The target is a DUF4180 domain-containing protein from Actinomycetes, possibly a single domain of it: MHSRVLTLPVDGPVIAREADAIDVLGDAFAQEAELVAIPVERLDPEFFRLRSGLAGAVTQKFAQYGVQLAVVGDVSRWTAEPGPVADWVRESNQGRGLRFVADVAELDG

The starting binder was a nanobody, numbered here sequentially along its chain: QVQLVESGGGLVQAGGSLRLSCAASGFTFTNYMDWWYRQAPGKEREWVAAISWDGDDTWYADSVKGRFTISRDNAKNTVYLQMNSLKPEDTAVYYCNVRIILGPGTYYNYWGQGTQVTVSA

The predicted pose of the binder on its target:
Amino acid sequence: MHSRVLTLPVDGPVIAREADAIDVLGDAFAQEAELVAIPVERLDPEFFRLRSGLAGAVTQKFAQYGVQLAVVGDVSRWTAEPGPVADWVRESNQGRGLRFVADVAELDG
Amino acid sequence: QVQLVESGGGLVQAGGSLRLSCAASGFTFTNYMDWWYRQAPGKEREWVAAISWDGDDTWYADSVKGRFTISRDNAKNTVYLQMNSLKPEDTAVYYCNVRIILGPGTYYNYWGQGTQVTVSA
């Protein structure tokens, strides 16, 4: 049985570069997963600094290879105040390529 | 119409090598990937390798890493799978797949008819 969702464990290397996304995509291909769920703890904090370009680079690779991406966990430390990150999270959740969810169970639908 | 034709299969002794080819025609998309899969009798289909359109990104299943190499020649619209150090457990029908990607979670798959690879002890 193939799981449509590959959920990365909370413990593991931090995803800090585009090449890390490529490695994760290989794991998705091996499982024939259509979506990868990344715990927020696995993301370099630069992911949430929009000017760093890390979120864009990672998201674009997943989109390029047709795999959906979700960030799992509490992102309120970046979204509690109005601003570009809060806007980005809200707008991402209105789209198809990147989702922010509190719990992986939200991806079963 | 999209057509994928695999070739290069055959019978080979363990330790030997084969090169499979997948010649593609009937499309001009630039956002596509090429994949190899295999299926042995009585088993589920198994992913083997993938390569991006430009060849910059390649991926391999753990069972074939270090033995198989995927490559492409875009002038010939052909993808290759070089299979070295073949083992009897590599015996399968090998299928070429083109995945045309329209967006996250949105794609079309086209499959070839398969080519038989048989590795004898």
């Amino acid at each position: 049985m193939h799981s449509r969702v590959l959920t990365l464990p909370v413990d593991g290397p931090v995803i800090a570069r585009e090449a890390d996304a490529i490695d994760v995509l290989g794991d998705a291909f091996a499982q024939e997963a259509e979506l990868v769920a990344i715990p927020v703890e696995r993301l370099d904090p630069e992911f949430f600094r929009l000017r760093s370009g890390l979120a864009g680079a990672v998201t674009q690779k997943f989109a390029q290879y047709g795999v959906q991406l979700a960030v799992v966990g509490d992102v309120s430390r970046w979204t509690a105040e109005p601003g570009p990150v809060a806007d980005w999270v809200r707008e991402s959740n209105q789209g198809r390529g990147l989702r922010f969810v509190a719990d992986v169970a939200e991806l079963d639908g | 119409q999209v057509q994928l034709v695999e070739s290069g299969g055959g019978l080979v002794q363990a330790g030997g090598s084969l090169r499979l080819s997948c010649a593609a025609s009937g499309f001009t998309f630039t956002n596509y990937m090429d994949w190899w899969y295999r299926q042995a009798p009585g088993k589920e289909r198994e992913w083997v390798a993938a390569i991006s359109w430009d060849g910059d990104d390649t991926w391999y299943a753990d069972s074939v890493k270090g033995r198989f190499t995927i490559s492409r020649d875009n002038a010939k619209n052909t993808v290759y799978l070089q299979m070295n150090s073949l083992k009897p457990e590599d015996t399968a029908v090998y299928y070429c797949n083109v995945r045309i990607i329209l967006g996250p979670g949105t794609y079309y798959n086209y499959w070839g008819q398969g080519t038989q690879v048989t590795v004898s002890a």

All structures and outcomes below were predicted by computation, and none was measured in an assay.

Following G105→S in CDR3, the binder was predicted to bind far more weakly. The glycine had formed a backbone-to-backbone hydrogen bond with target G66. No reliable complex emerged for the mutant, leaving the cause unclear.

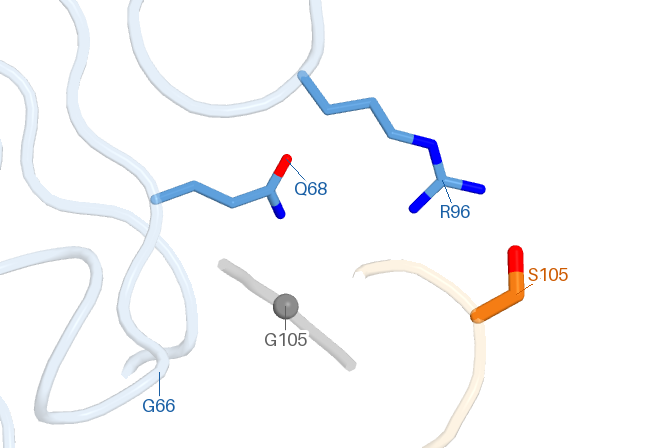
G105→S overlaid on the parent's pose, with the old side chain gray, the new one orange and target G66, Q68 and R96 blue. In every panel, a dashed line is a polar contact in that particular model; the text goes by what most predictions agree on, which may be fewer bonds.

For the binder carrying G103→T, the computed association was about on par with the parent's, and the parent was retained. Glycine had grazed target A63 and G66, and threonine only brushed target R96, suggesting that neither contributed much.

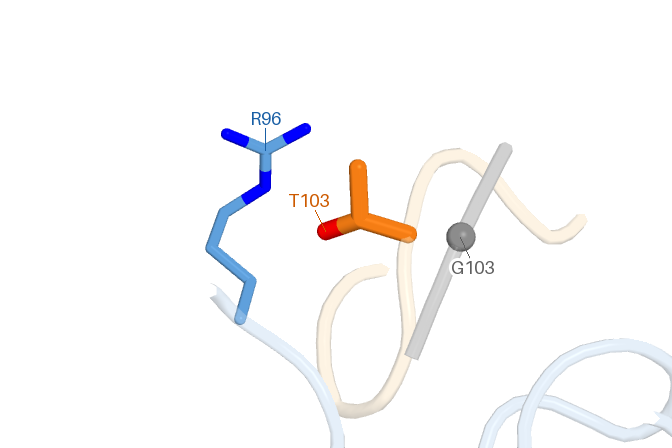
G103→T beside target R96.

P104→E appeared to impair predicted binding severely. The proline had rested against target A63, Q68 and G97, whereas the mutant could not be placed with confidence. A carboxylate may have been costly to bury against this uncharged patch.

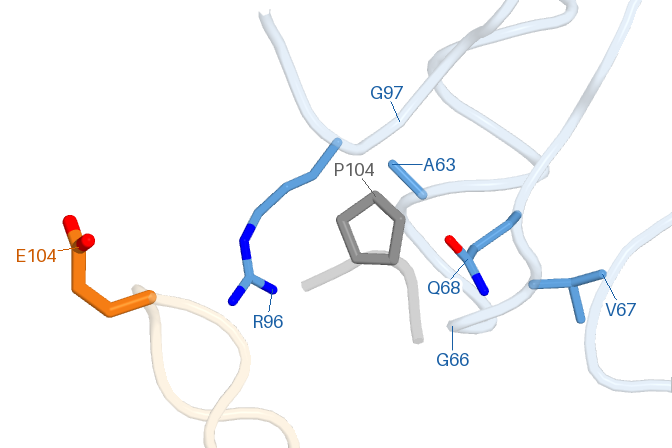
P104→E overlaid on the parent's pose, near target A63, Q68 and G97.

Following D57→S/G103→D/Y107→E, the binder was expected to bind much more weakly. Binder D57 had formed a salt bridge with target K61 and a hydrogen bond with target Y65, while the other two positions were peripheral. Without a dependable pose, the loss could not be traced to one mutation.

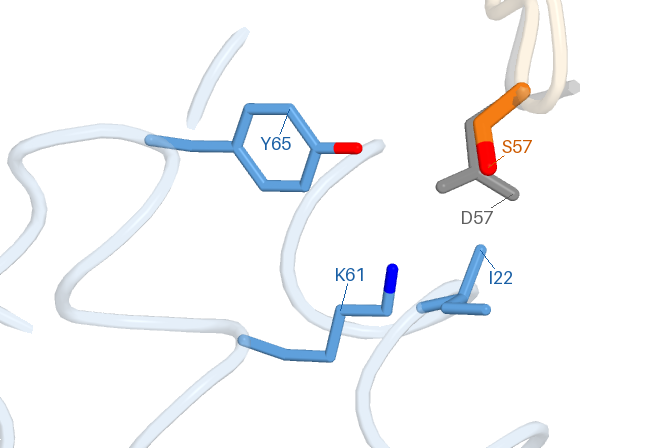
D57→S with target I22, K61 and Y65.

For the binder carrying W53→E/P104→W, the modelled association was favored, and this mutant became the parent. W104 kept the proline's partners and added target F62, V67 and R96, while binder Y107 gained a hydrogen bond to the backbone of target G66. Position 53 made no lasting contact in either form. The broad indole, covering more surface than proline, was thus the likelier cause, although it was not tested alone.

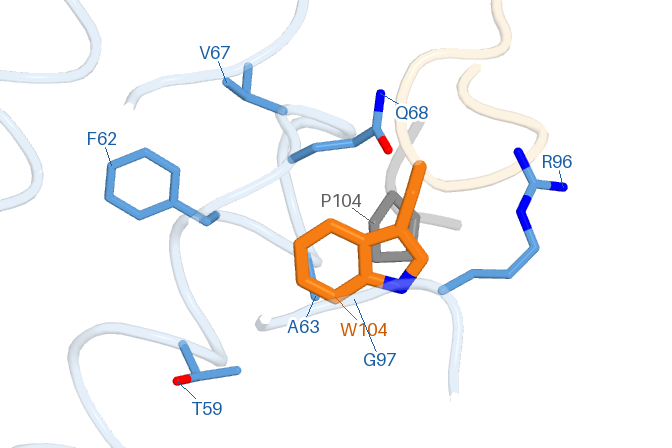
P104→W among target F62, A63, V67, Q68, R96 and G97.

W35→F/D57→N/Y108→D appeared to improve predicted binding, and all three mutations were carried forward. The smaller ring at 35 still met target F29. N57 kept the hydrogen bond to target Y65 but gave up the salt bridge to K61, and position 108 stayed clear of the target. Binder W104 now reached target T59, while binder Y107 lost its hold on target G66. These contacts did not single out a cause, but the salt bridge seemed dispensable.

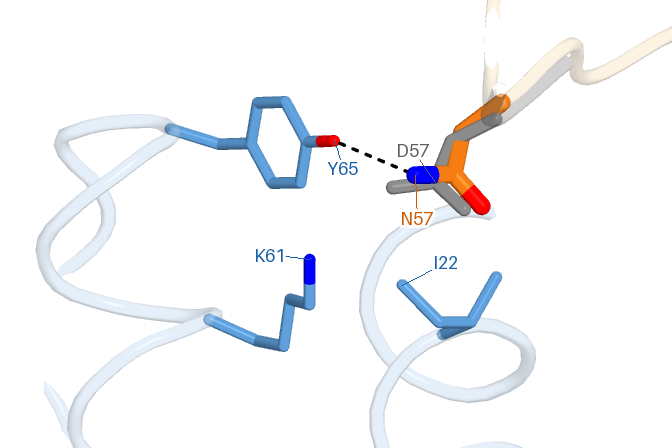
D57→N with target I22, K61 and Y65.

Following S52→F in CDR2, the binder was predicted to bind more weakly. Serine had sat against target Y65, and phenylalanine touched both Y65 and Q64. The wider contact brought no benefit, perhaps because the ring crowded a space that serine already filled.

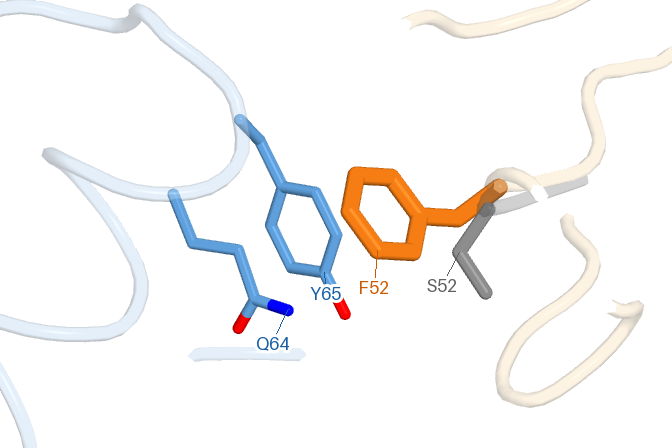
S52→F beside target Q64 and Y65.

For the binder carrying G105→E, the computed association was favored over that of the parent, which it replaced. The glycine's backbone hydrogen bond to target G66 gave way to a salt bridge with target R96. Binder W104 left R96, met target L98 and formed a backbone hydrogen bond with target V67, while binder I101 gained contact with target Q64. The charge pair, which serine could not have supplied, may have helped seat the loop.

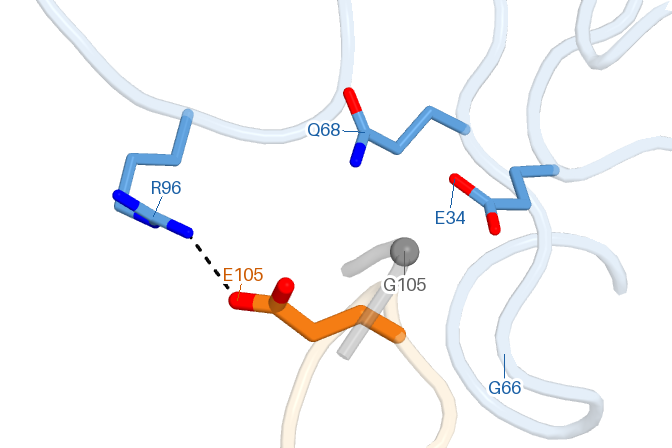
G105→E with target E34, G66, Q68 and R96.

F29→S/F35→W/N57→D in the binder appeared to impair modelled binding. Binder position 29 had no steady contact before or after, and W35 met target F29 as F35 had. D57 recovered the salt bridge to target K61 and lay against I22 and Y65. Restoring that charge pair was not enough, though the three effects could not be separated.

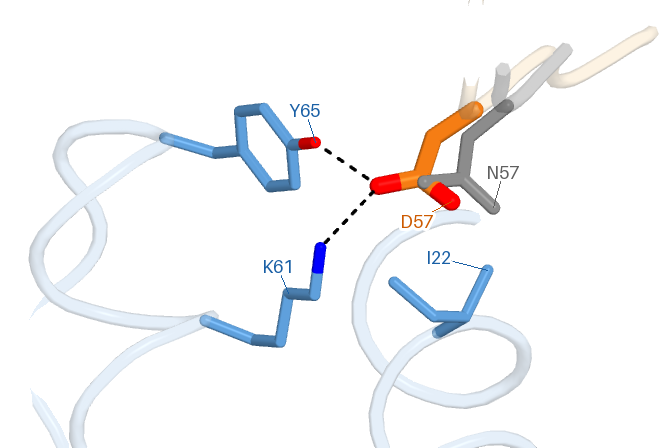
N57→D with target I22, K61 and Y65.

Following N31→T/S52→M/E105→Y, the binder was expected to bind far more weakly. Y105 spread over target A63, V67, Q68, R96 and G97 but could not form the salt bridge, and binder W104 lost target F62 and its backbone bond to V67. M52 still met target Y65, while T31 lost a faint contact with target Q64. The tyrosine may have competed with the tryptophan for one patch.

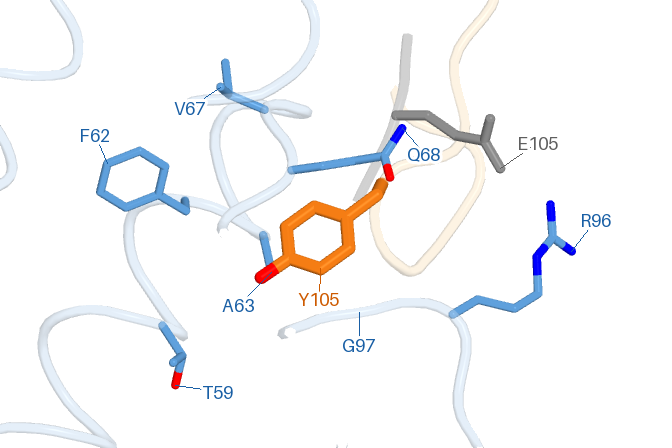
E105→Y among target A63, V67, Q68, R96 and G97.

For the binder carrying A50→R/I101→R/T106→P, the predicted association was strongly disfavored relative to the parent's. I101 had lain along target Q64, Y65 and G66, whereas A50 and T106 only skimmed the surface. No credible pose was found, so the bulky cations and a loop stiffened by proline all remained possible causes.

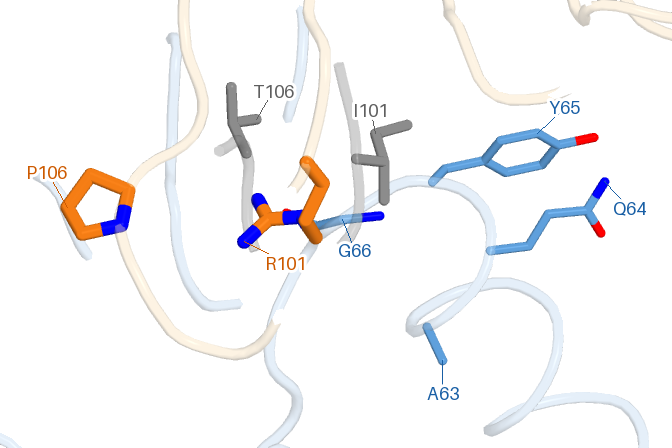
I101→R/T106→P overlaid on the parent's pose, near target A63, Q64, Y65 and G66.

S52→A/G103→T appeared to weaken computed binding. A52 still touched target Y65, and T103 remained marginal. Binder I101 lost target Q64, while binder E105 gained target Q68. Since G103→T had been neutral in an earlier parent, the missing serine hydroxyl was a plausible cause, although no hydrogen bond from it to the target had been seen.

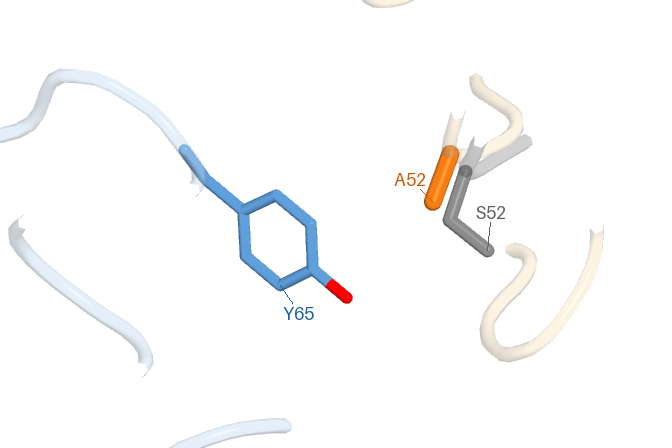
S52→A beside target Y65.

Following S52→R, the binder was predicted to bind much more weakly. The nanobody docked differently, with the arginine away from target Y65, lying against I22 and forming a salt bridge with D23. The long, charged side chain probably did not fit the original arrangement, and the new ion pair did not compensate.

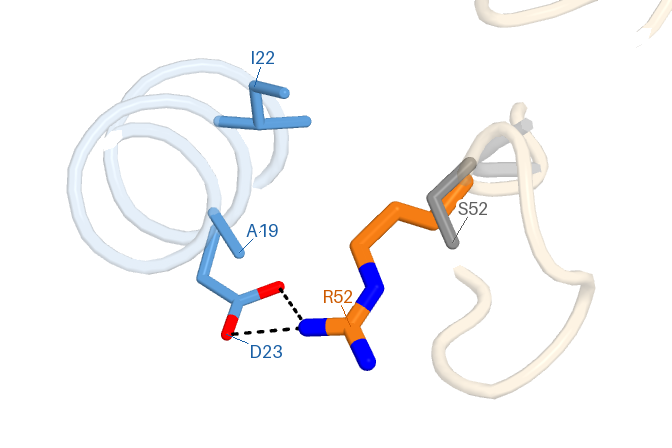
S52→R near target A19, I22 and D23, with the parent overlaid on the new pose.

For the binder carrying N57→L/R99→L/E105→G, the modelled association was heavily disfavored. L57 touched target I22 and Y65 but offered no side-chain hydrogen bond, and L99 lost a glancing contact with target F29. G105 recovered its backbone bond to target G66 in place of the salt bridge, while binder I101 slipped off target Q64 and G66. The lost polar pairings at 57 and 105 may both have mattered.

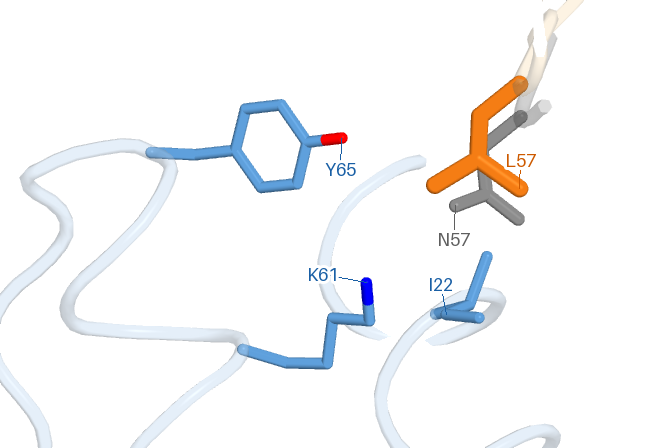
N57→L with target I22, K61 and Y65.

G103→Y/W104→N appeared to impair predicted binding. The tryptophan had spanned target T59, F62, A63, Q68, G97 and L98 and bonded to the backbone of V67. Asparagine reached only target R96, and Y103 found no stable partner. Loss of the large nonpolar surface was the simplest explanation.

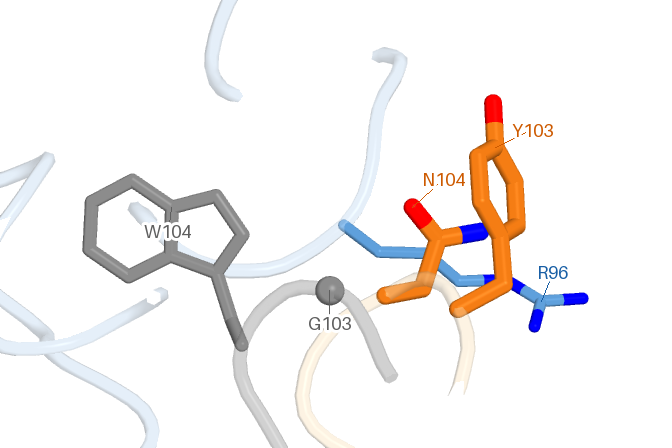
G103→Y/W104→N near target R96, with the parent overlaid on the new pose.

Following F35→K/G103→V/E105→S, the binder was expected to bind far more weakly. K35 put a charged side chain against the ring of target F29, V103 stayed peripheral, and S105 lost the salt bridge. The pose shifted, breaking the hydrogen bonds from binder N57 and W59 to target Y65 and I22. New backbone bonds to target Q64 and E32 apparently did not offset these losses.

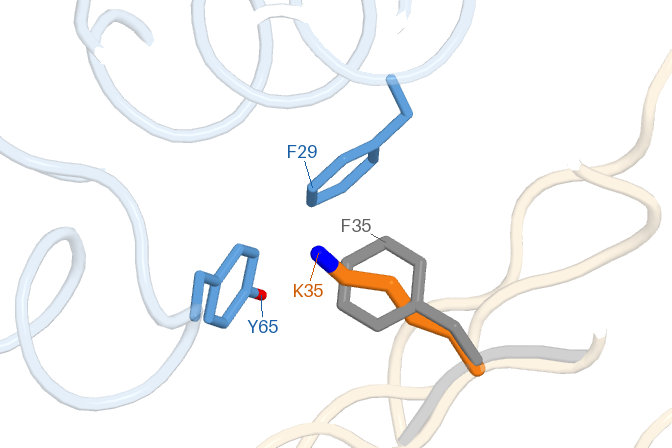
F35→K near target F29 and Y65, with the parent overlaid on the new pose.

For the binder carrying I101→T/E105→D, the computed association was strongly disfavored relative to the parent's. T101 stayed against target Y65 and G66 and hydrogen-bonded to the backbone of Q64. D105 kept the salt bridge to target R96 and added a hydrogen bond to Q68. The contacts did not explain so large a loss, though reduced hydrophobic bulk or the shorter acid may have contributed.

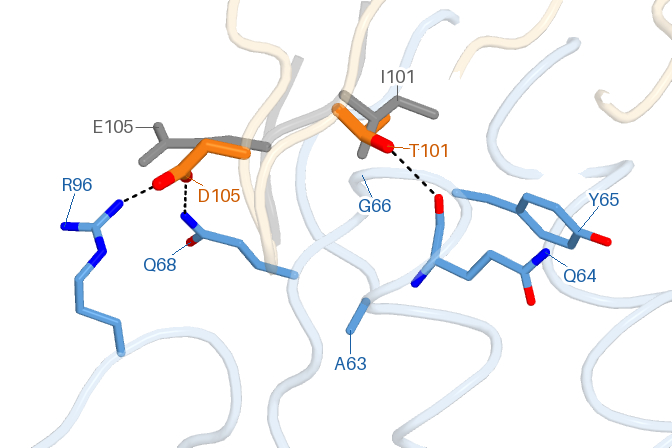
I101→T/E105→D with target Q64, Y65, G66, Q68 and R96.

N31→S/M33→V/I101→L appeared to impair modelled binding greatly. Position 31 still grazed target Q64, but V33 kept only Y65 of the methionine's target partners, F29 and Y65. L101 merely skimmed the surface that isoleucine had pressed against, and binder W104 lost target F62, L98 and its bond to V67. Length and branching seemed to matter even among hydrophobic residues.

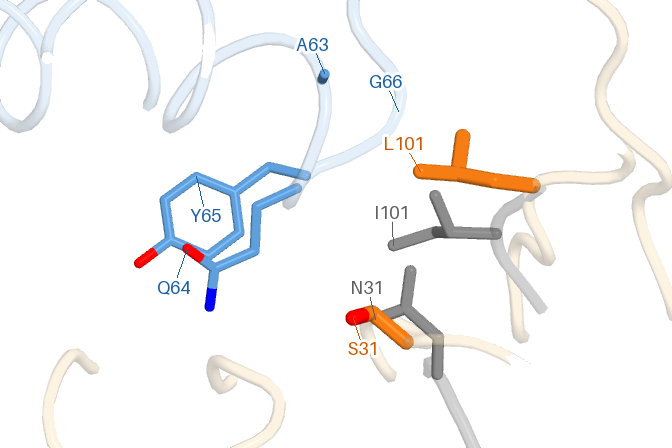
N31→S/I101→L with target A63, Q64, Y65 and G66.

The best design carried W35→F/W53→E/D57→N/P104→W/G105→E/Y108→D. Its interface was confidently modelled, and it was predicted to bind far better than the starting nanobody.

Its sequence was: QVQLVESGGGLVQAGGSLRLSCAASGFTFTNYMDFWYRQAPGKEREWVAAISEDGDNTWYADSVKGRFTISRDNAKNTVYLQMNSLKPEDTAVYYCNVRIILGWETYDNYWGQGTQVTVSA

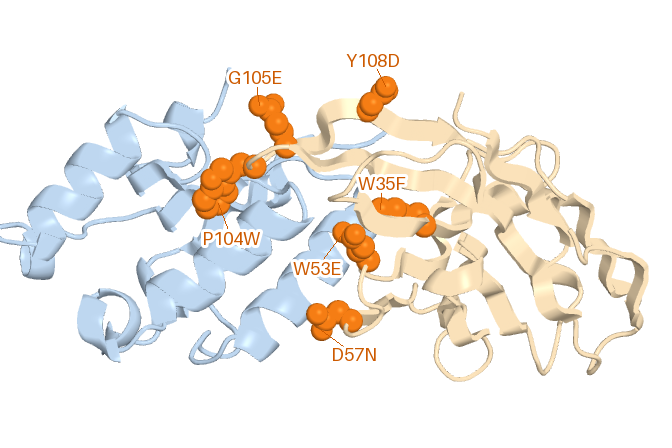
The final complex, with the target pale blue, the binder pale orange and side chains that differ from the start as orange spheres.

Against this target, the predictions favored hydrophobic cover for target F29 and Y65, supplied by binder M33, F35, W47 and W59, the last two never varied. Around target Y65 they favored a small serine at 52, a neutral hydrogen-bonding asparagine at 57 and isoleucine at 101. In CDR3 they also favored tryptophan at 104, spanning the patch around target F62, A63 and L98, and glutamate at 105, paired with target R96. Several of these preferences rested on combined mutations.

The changes to avoid were replacing S52, especially with arginine, putting glutamate or asparagine at 104, giving up the glutamate at 105 and, less certainly, reshaping or charging the hydrophobic residues at 33, 35 and 101. Added contacts or salt bridges did not by themselves ensure better predicted binding.